Tuning a minibinder against mobile mystery protein B

The starting design was an 89-residue minibinder with three helices and a long acidic loop, set against mobile mystery protein B from Enterobacterales.

Target sequence: MFNKTWEWAGHLRQKEVNIGNTPPHMISTQVRNILDNVRFWVENETFPVDEICLRLHRDIVWVHPFPNGNGRHSRIFCDALRVVLGSGFFTWGNAGNDLVSPDQHRKAYIDALRDADRGQYARLIIFATLS

Starting binder: MARKKSTSERFREIISAVVERTRERLKEERKLGLYFDDDDDDDDDDDDFGDEDDDDEIALQSVSDFLEMLFGGDDGNAEFLIRLWLRNQ

Predicted complex (target, then binder):
Amino acid sequence: MFNKTWEWAGHLRQKEVNIGNTPPHMISTQVRNILDNVRFWVENETFPVDEICLRLHRDIVWVHPFPNGNGRHSRIFCDALRVVLGSGFFTWGNAGNDLVSPDQHRKAYIDALRDADRGQYARLIIFATLS
Amino acid sequence: MARKKSTSERFREIISAVVERTRERLKEERKLGLYFDDDDDDDDDDDDFGDEDDDDEIALQSVSDFLEMLFGGDDGNAEFLIRLWLRNQ
């Protein structure tokens, strides 16, 4: 049961979607769990800054809490947290750089996310910090 | 005893500063035409390009609420954010 005083909660997904396995009634609980974990990691320095931020990113993508824009929201949360932690914005693989094709960029990102789904964050960190 | 900003005022100022830096970054990304196809297989956010400003404002409001949930709630958490922010200026 989620607290109605959350203004953000009014924007959460209320319908099942083909992507993201979290049922709508569990979204508020899972988001709270994500935030509790992030707070713990920040306070205890459980992981390096970039890994904390990318764990937040991966967890939001997995829960899929919004009707759309989940990738954009999760990156924006991740970057905002990184700014707070003193490191600025990620490059997210230099998406606007002509060095790689958009298909190659997306494949690298998706491969890195699949590793992160299995608890392996090294590839995602390399991807997000690529200059 | 000069009036000082409260912990709550300082906390909200930090949140506002982070939100404004994020807003500037989002505007820069749109100006540069960055194409980052970043969603999972079946959720295509690109269909909403015609109203990007509303999506950005929803995301920026969400950042504000997110940071308040992470670092708000009591003065100890807010003081931690304040110290962390001052260290990084």

The binder's second helix laid Val63, Phe66, Met69, Leu70 and Phe71 across a largely hydrophobic target surface that included Trp8, Leu35, Phe77 and Leu81. Its other helices gathered around target Val83 and Val84, while the loop reached target Arg72, Arg75 and Arg106. All structures and binding effects here were computed, and none was tested experimentally. Substitutions always refer to the binder.

The first step changed loop aspartate 42 to alanine and aspartate 45 to proline. The predicted verdict for binding was no change. Ala42 brushed target Ile19 and Pro45 gave up a faint touch on target Asn68, so little was at stake.

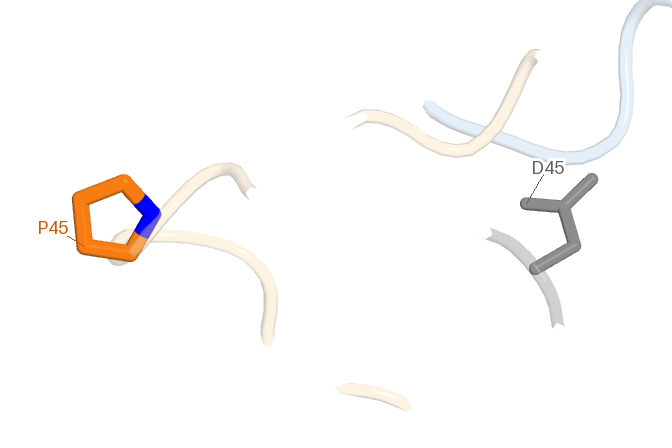
Aspartate 45 to proline, with the old binder overlaid on the new pose and no target residue near enough to draw; close-ups show old side chains gray, new ones orange and target residues blue. Only one of the repeated predictions is pictured each time, with dashes for its possible hydrogen bonds; the discussion ignores those that don't recur across predictions.

When threonine 22 to tyrosine, isoleucine 58 to glutamine, leucine 67 to tryptophan and phenylalanine 80 to asparagine were introduced, predicted binding declined sharply. Tyr22 in the first helix and Trp67 in the second gained packing, but Asn80 in the third let go of target Val42 and the binder shifted. The extra bulk may have displaced it.

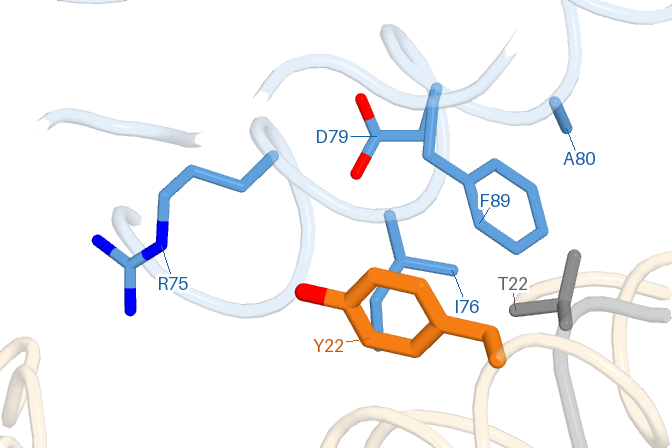
Threonine 22 to tyrosine beside target Ile76, Asp79 and Phe89.

The call for phenylalanine 71 to leucine with asparagine 88 to serine was that modelled binding fell steeply. Leu71 lost the ring's contacts with target Leu81 and Val84, and Ser88 lost the hydrogen bond to that valine's backbone. Both replacements were probably too short.

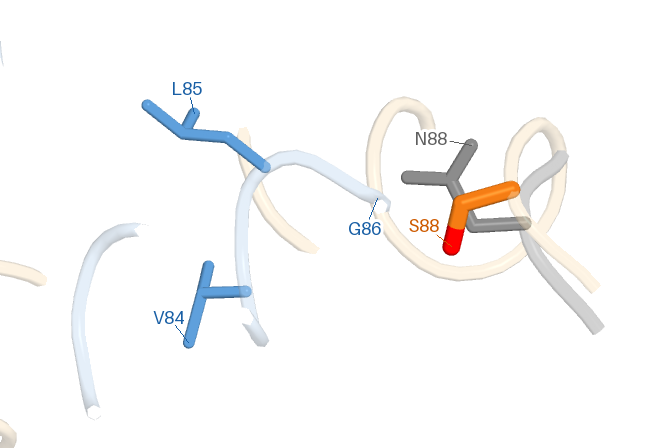
Asparagine 88 to serine beside target Val84, Leu85 and Gly86.

The mutant carrying phenylalanine 36 to alanine and aspartate 39 to leucine was expected to bind much as the running best did. Position 36 lost its packing on target Arg75, Trp92, His105 and Tyr109, keeping a backbone hydrogen bond to Arg75. Leu39 picked up target Tyr109, perhaps compensating within the loop.

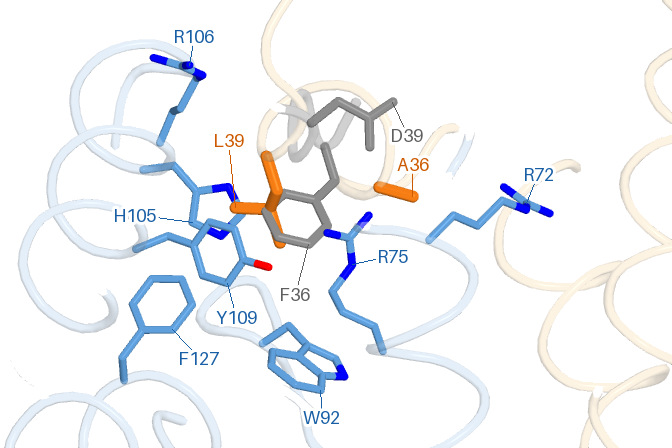
Phenylalanine 36 to alanine and aspartate 39 to leucine near target Arg75, Trp92, His105 and Tyr109, with the old binder overlaid on the new pose.

With aspartate 40 to leucine and isoleucine 58 to asparagine in place, the binder was predicted to bind about as before. Leu40 found a hydrophobic patch at target Val61, Tyr109 and Leu113, while Asn58 made no lasting contact. Binder Val63 slipped off target Ala80, possibly offsetting the gain.

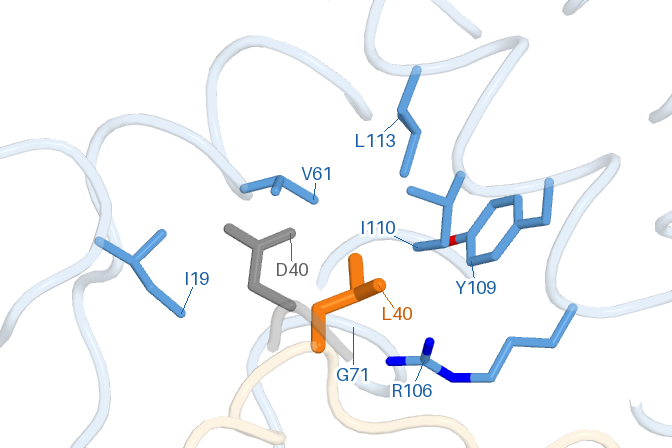
Aspartate 40 to leucine beside target Val61, Tyr109 and Leu113.

For aspartate 40 to arginine with aspartate 41 to tyrosine, the computed verdict was no change. Both aspartates had only grazed target Arg106. Arg40 formed a salt bridge with target Asp117 and Tyr41 lay against target Ile19 and Val61, but these new loop contacts brought no net benefit.

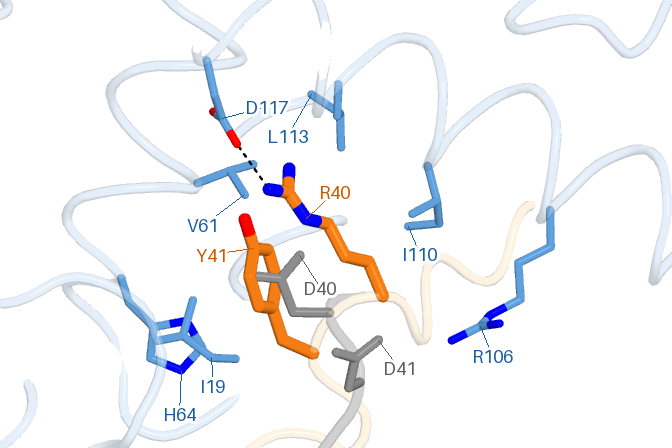
Aspartate 40 to arginine and aspartate 41 to tyrosine near target Ile19, Val61 and Asp117.

When phenylalanine 36 to tyrosine, aspartate 37 to leucine, alanine 59 to phenylalanine and leucine 70 to serine went in, modelled binding declined. Phe59 spread over target Arg72, His73 and Ile76. However, Tyr36 lost most of its packing, Leu37 could not keep the salt bridge to target Arg106, and small, polar Ser70 left target Leu35 and Val38. Any of those losses could have contributed.

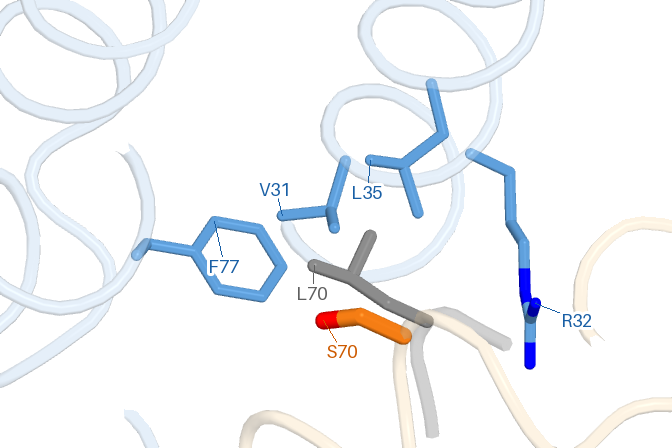
Leucine 70 to serine near target Arg32, Leu35 and Phe77, with the old binder overlaid on the new pose.

The call for leucine 34 to glutamine, alanine 59 to serine, aspartate 65 to asparagine and tryptophan 85 to glutamate was a large drop in predicted binding. Asn65 removed a negative charge near target Glu7 but lost a hydrogen bond to the Trp8 backbone. Gln34 and Ser59 shed packing, and Glu85 abandoned target Val83 and Val84. Replacing an aromatic ring with a charge beside those valines was a plausible culprit.

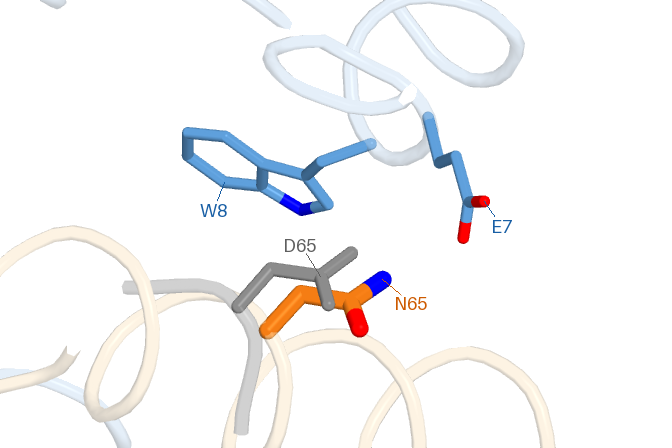
Aspartate 65 to asparagine beside target Glu7 and Trp8.

The leucine 26 to glutamine, methionine 69 to tyrosine mutant was expected to bind less avidly than the running best. Gln26 still touched target Ile76. Tyr69 hydrogen-bonded to target Asp36 but left Trp6 and Trp8, and both it and binder Leu70 lost their backbone bonds to target Arg39. Flexible methionine seemed the better fit.

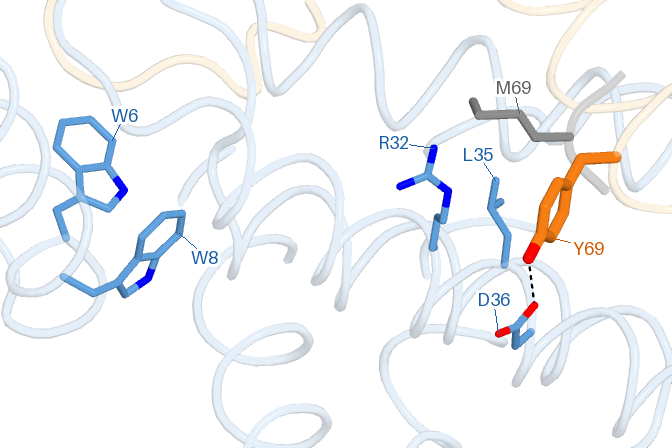
Methionine 69 to tyrosine near target Trp6, Trp8, Leu35 and Asp36.

With aspartate 65 to leucine and asparagine 77 to serine in place, the binder was predicted to bind more tightly, and this became the running best. Leu65 kept the packing on target Trp8 without placing a like charge near Glu7, although it gave up the backbone hydrogen bond. Ser77, in the third helix, traded a faint touch on target Glu43 for a hydrogen bond to Arg39. Either substitution could have supplied the gain.

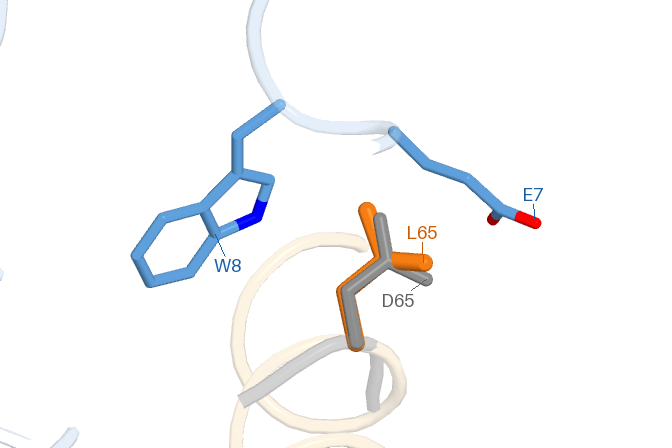
Aspartate 65 to leucine beside target Glu7 and Trp8.

For arginine 21 to phenylalanine, leucine 34 to glutamine, phenylalanine 36 to tyrosine and aspartate 39 to tyrosine, the predicted verdict was impairment. Phe21 kept the arginine's partners and Tyr39 gained packing around target Leu113. But Gln34 lost target Asn94, Tyr36 left target Arg75 and Phe127, and binder Asp38 lost its salt bridge to Arg75, suggesting a poorly reseated loop.

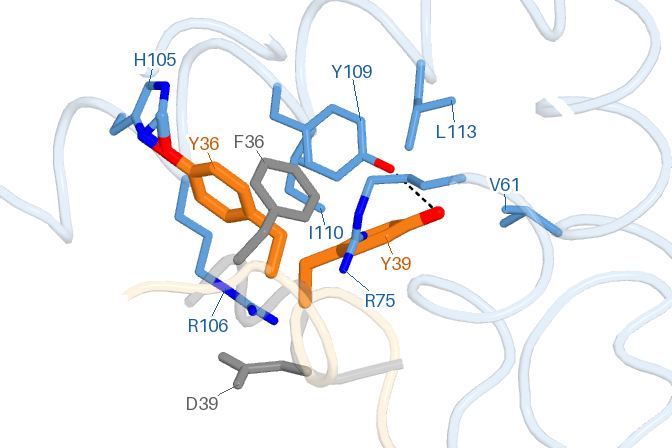
Phenylalanine 36 and aspartate 39, both changed to tyrosine, near target Arg75, His105, Tyr109 and Leu113.

When phenylalanine 66 to leucine, aspartate 74 to methionine, aspartate 75 to tyrosine and phenylalanine 80 to leucine were introduced, computed binding declined sharply. Leu66 no longer reached target Leu56 or Leu81, Leu80 lost target Val42, and Tyr75 forfeited a salt bridge to target Arg39. The smaller leucines probably underfilled the hydrophobic surface.

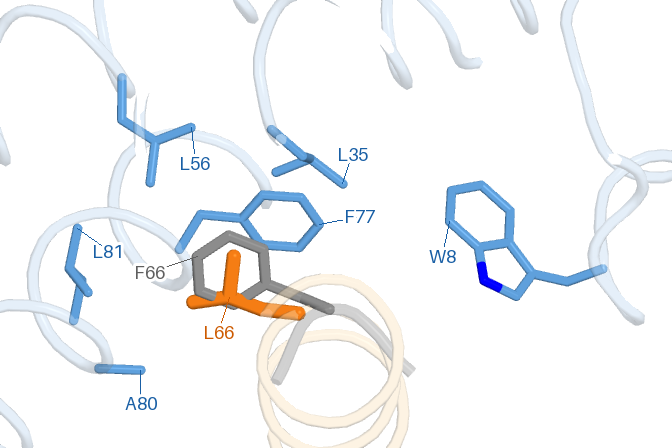
Phenylalanine 66 to leucine near target Leu35, Leu56, Phe77 and Leu81.

The call for serine 62 to arginine with glutamate 68 to glutamine, both in the second helix, was that predicted binding stayed flat. Serine had rested on target Phe77, whereas arginine also hydrogen-bonded to target His11 and His73. Gln68 newly touched target Lys4. The contacts did not explain why nothing was gained.

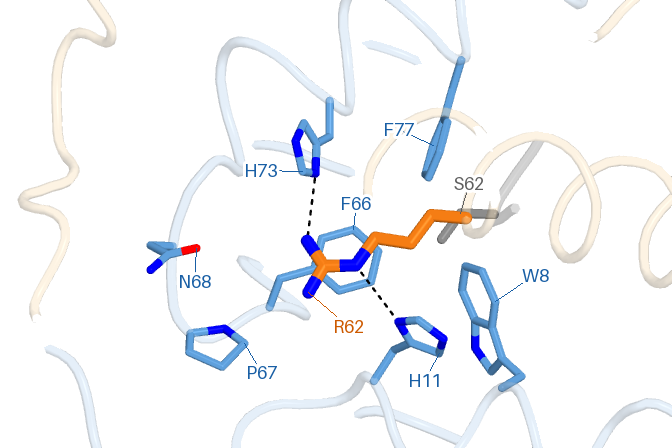
Serine 62 to arginine near target His11, Phe66, His73 and Phe77.

The valine 63 to leucine, leucine 70 to glutamate mutant was expected to bind far less avidly than the running best. No reliable pose emerged, so its contacts were unknown. Glutamate would have put a charge where leucine met target Leu35 and Val38, a likely penalty even with target Arg39 nearby.

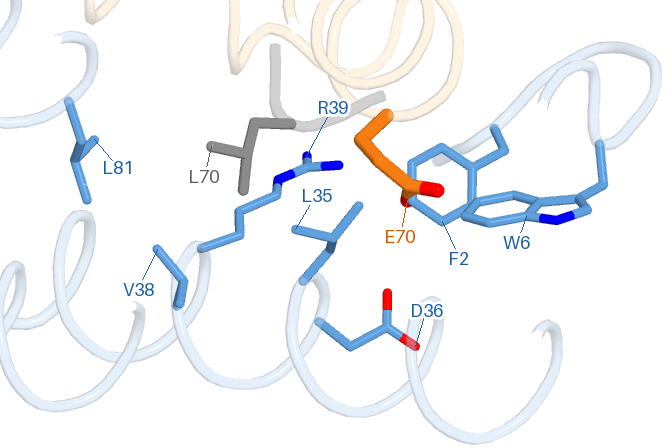
Leucine 70 to glutamate, overlaid on the earlier design's pose near target Leu35, Val38 and Arg39.

With phenylalanine 49 to asparagine and leucine 70 to phenylalanine in place, the binder was predicted to bind far more loosely. Loop position 49 had no stable contact either way. Phe70 still met target Leu35 and Val38, but the binder shifted and its loop lost packing and a salt bridge at target Arg75. Position 70 apparently needed leucine's shape as well as its hydrophobicity.

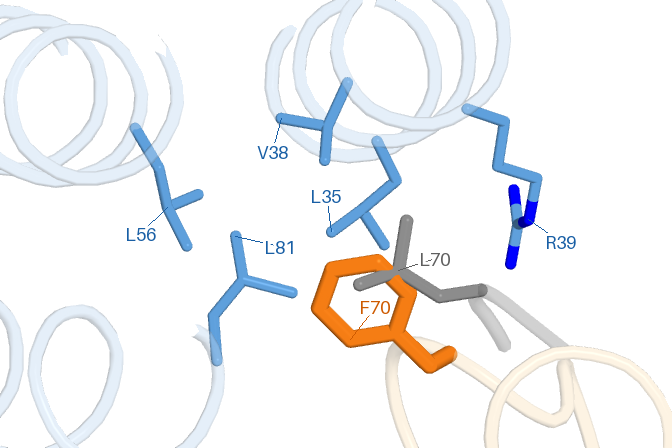
Leucine 70 to phenylalanine beside target Leu35, Val38 and Arg39.

For arginine 30 to methionine, aspartate 39 to tyrosine, aspartate 45 to lysine and aspartate 75 to isoleucine, the modelled verdict was no change. Met30 removed a like charge near target Arg72, and Tyr39 settled on target Tyr109, Ile110 and Leu113. Lost salt bridges to target Arg39 and Arg75 may have cancelled those benefits.

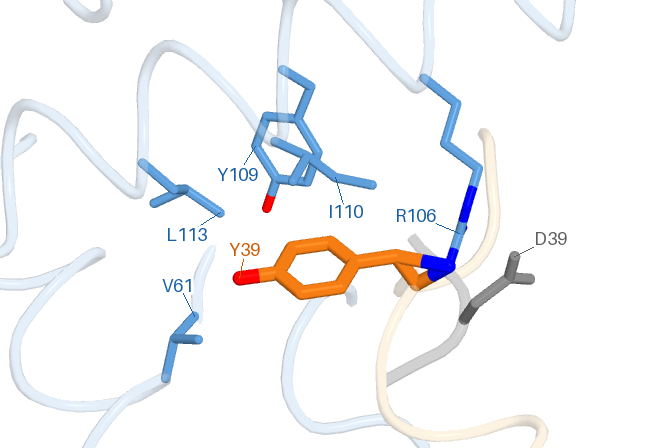
Aspartate 39 to tyrosine beside target Tyr109, Ile110 and Leu113.

When phenylalanine 36 to tyrosine and aspartate 74 to threonine went in, predicted binding declined. Position 74 had no lasting contact before or after, while Tyr36 kept target His105 but lost Arg75, Tyr109 and Phe127. Since the earlier alanine variant was tolerated, accommodating the hydroxyl may have cost more than removing the ring.

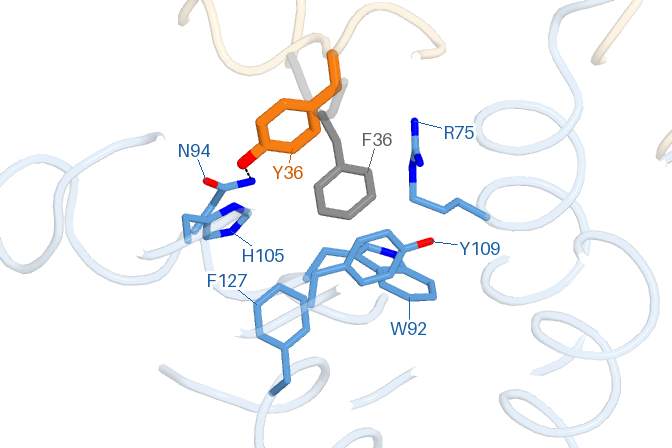
Phenylalanine 36 to tyrosine near target Arg75, His105, Tyr109 and Phe127.

The call for isoleucine 14 to valine, alanine 59 to tyrosine, serine 62 to arginine and valine 63 to leucine was that predicted binding rose, making this the running best. Val14 stayed off the interface. Tyr59 extended alanine's contact with target His73 to Gly69, Arg72 and Ile76. Arg62 hydrogen-bonded to the backbone of target Asn68, and Leu63 kept valine's partners. The binder shifted, moving its Phe66 from target Leu35 and Leu56 toward Val31 and Pro65. Fuller packing along the second helix was a reasonable explanation, though no substitution was isolated. Leu63's presence here also pointed to Glu70 as the earlier problem.

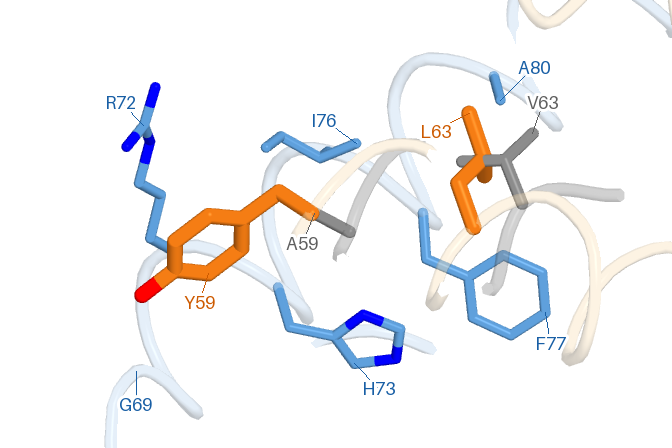
Valine 63 to leucine and alanine 59 to tyrosine beside target Arg72, His73, Ile76, Phe77 and Ala80.

That design was the best overall, with a confidently modelled interface and predicted binding far better than the start. It carried Val14, Tyr59, Arg62, Leu63, Leu65 and Ser77, although the contacts that Leu65 and Ser77 had made were no longer evident after the shift.

Final binder: MARKKSTSERFREVISAVVERTRERLKEERKLGLYFDDDDDDDDDDDDFGDEDDDDEIYLQRLSLFLEMLFGGDDGSAEFLIRLWLRNQ

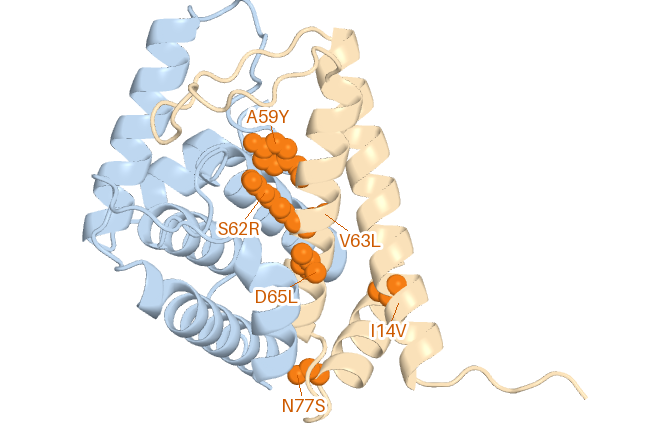
The final complex, with the target pale blue, the binder pale orange and side chains that differ from the start as orange spheres.

The predictions favored a hydrophobic second helix as the binder's core: leucine at 70 against target Leu35 and Val38, phenylalanines at 66 and 71, methionine at 69 by target Trp8, and an aliphatic residue at 63. They also favored Tyr59 and Arg62 together near target Asn68 to Ile76, and leucine over aspartate at 65, paired with Ser77. In the third helix, they supported keeping Phe80 on target Val42, and Trp85 and Asn88 at target Val84.

The changes to avoid, judged mostly from combined substitutions, were shrinking those aromatic anchors, putting serine, glutamate or phenylalanine at 70, and using tyrosine at 36 or 69. Extra contacts from loop positions 39 to 41 never came with a predicted gain.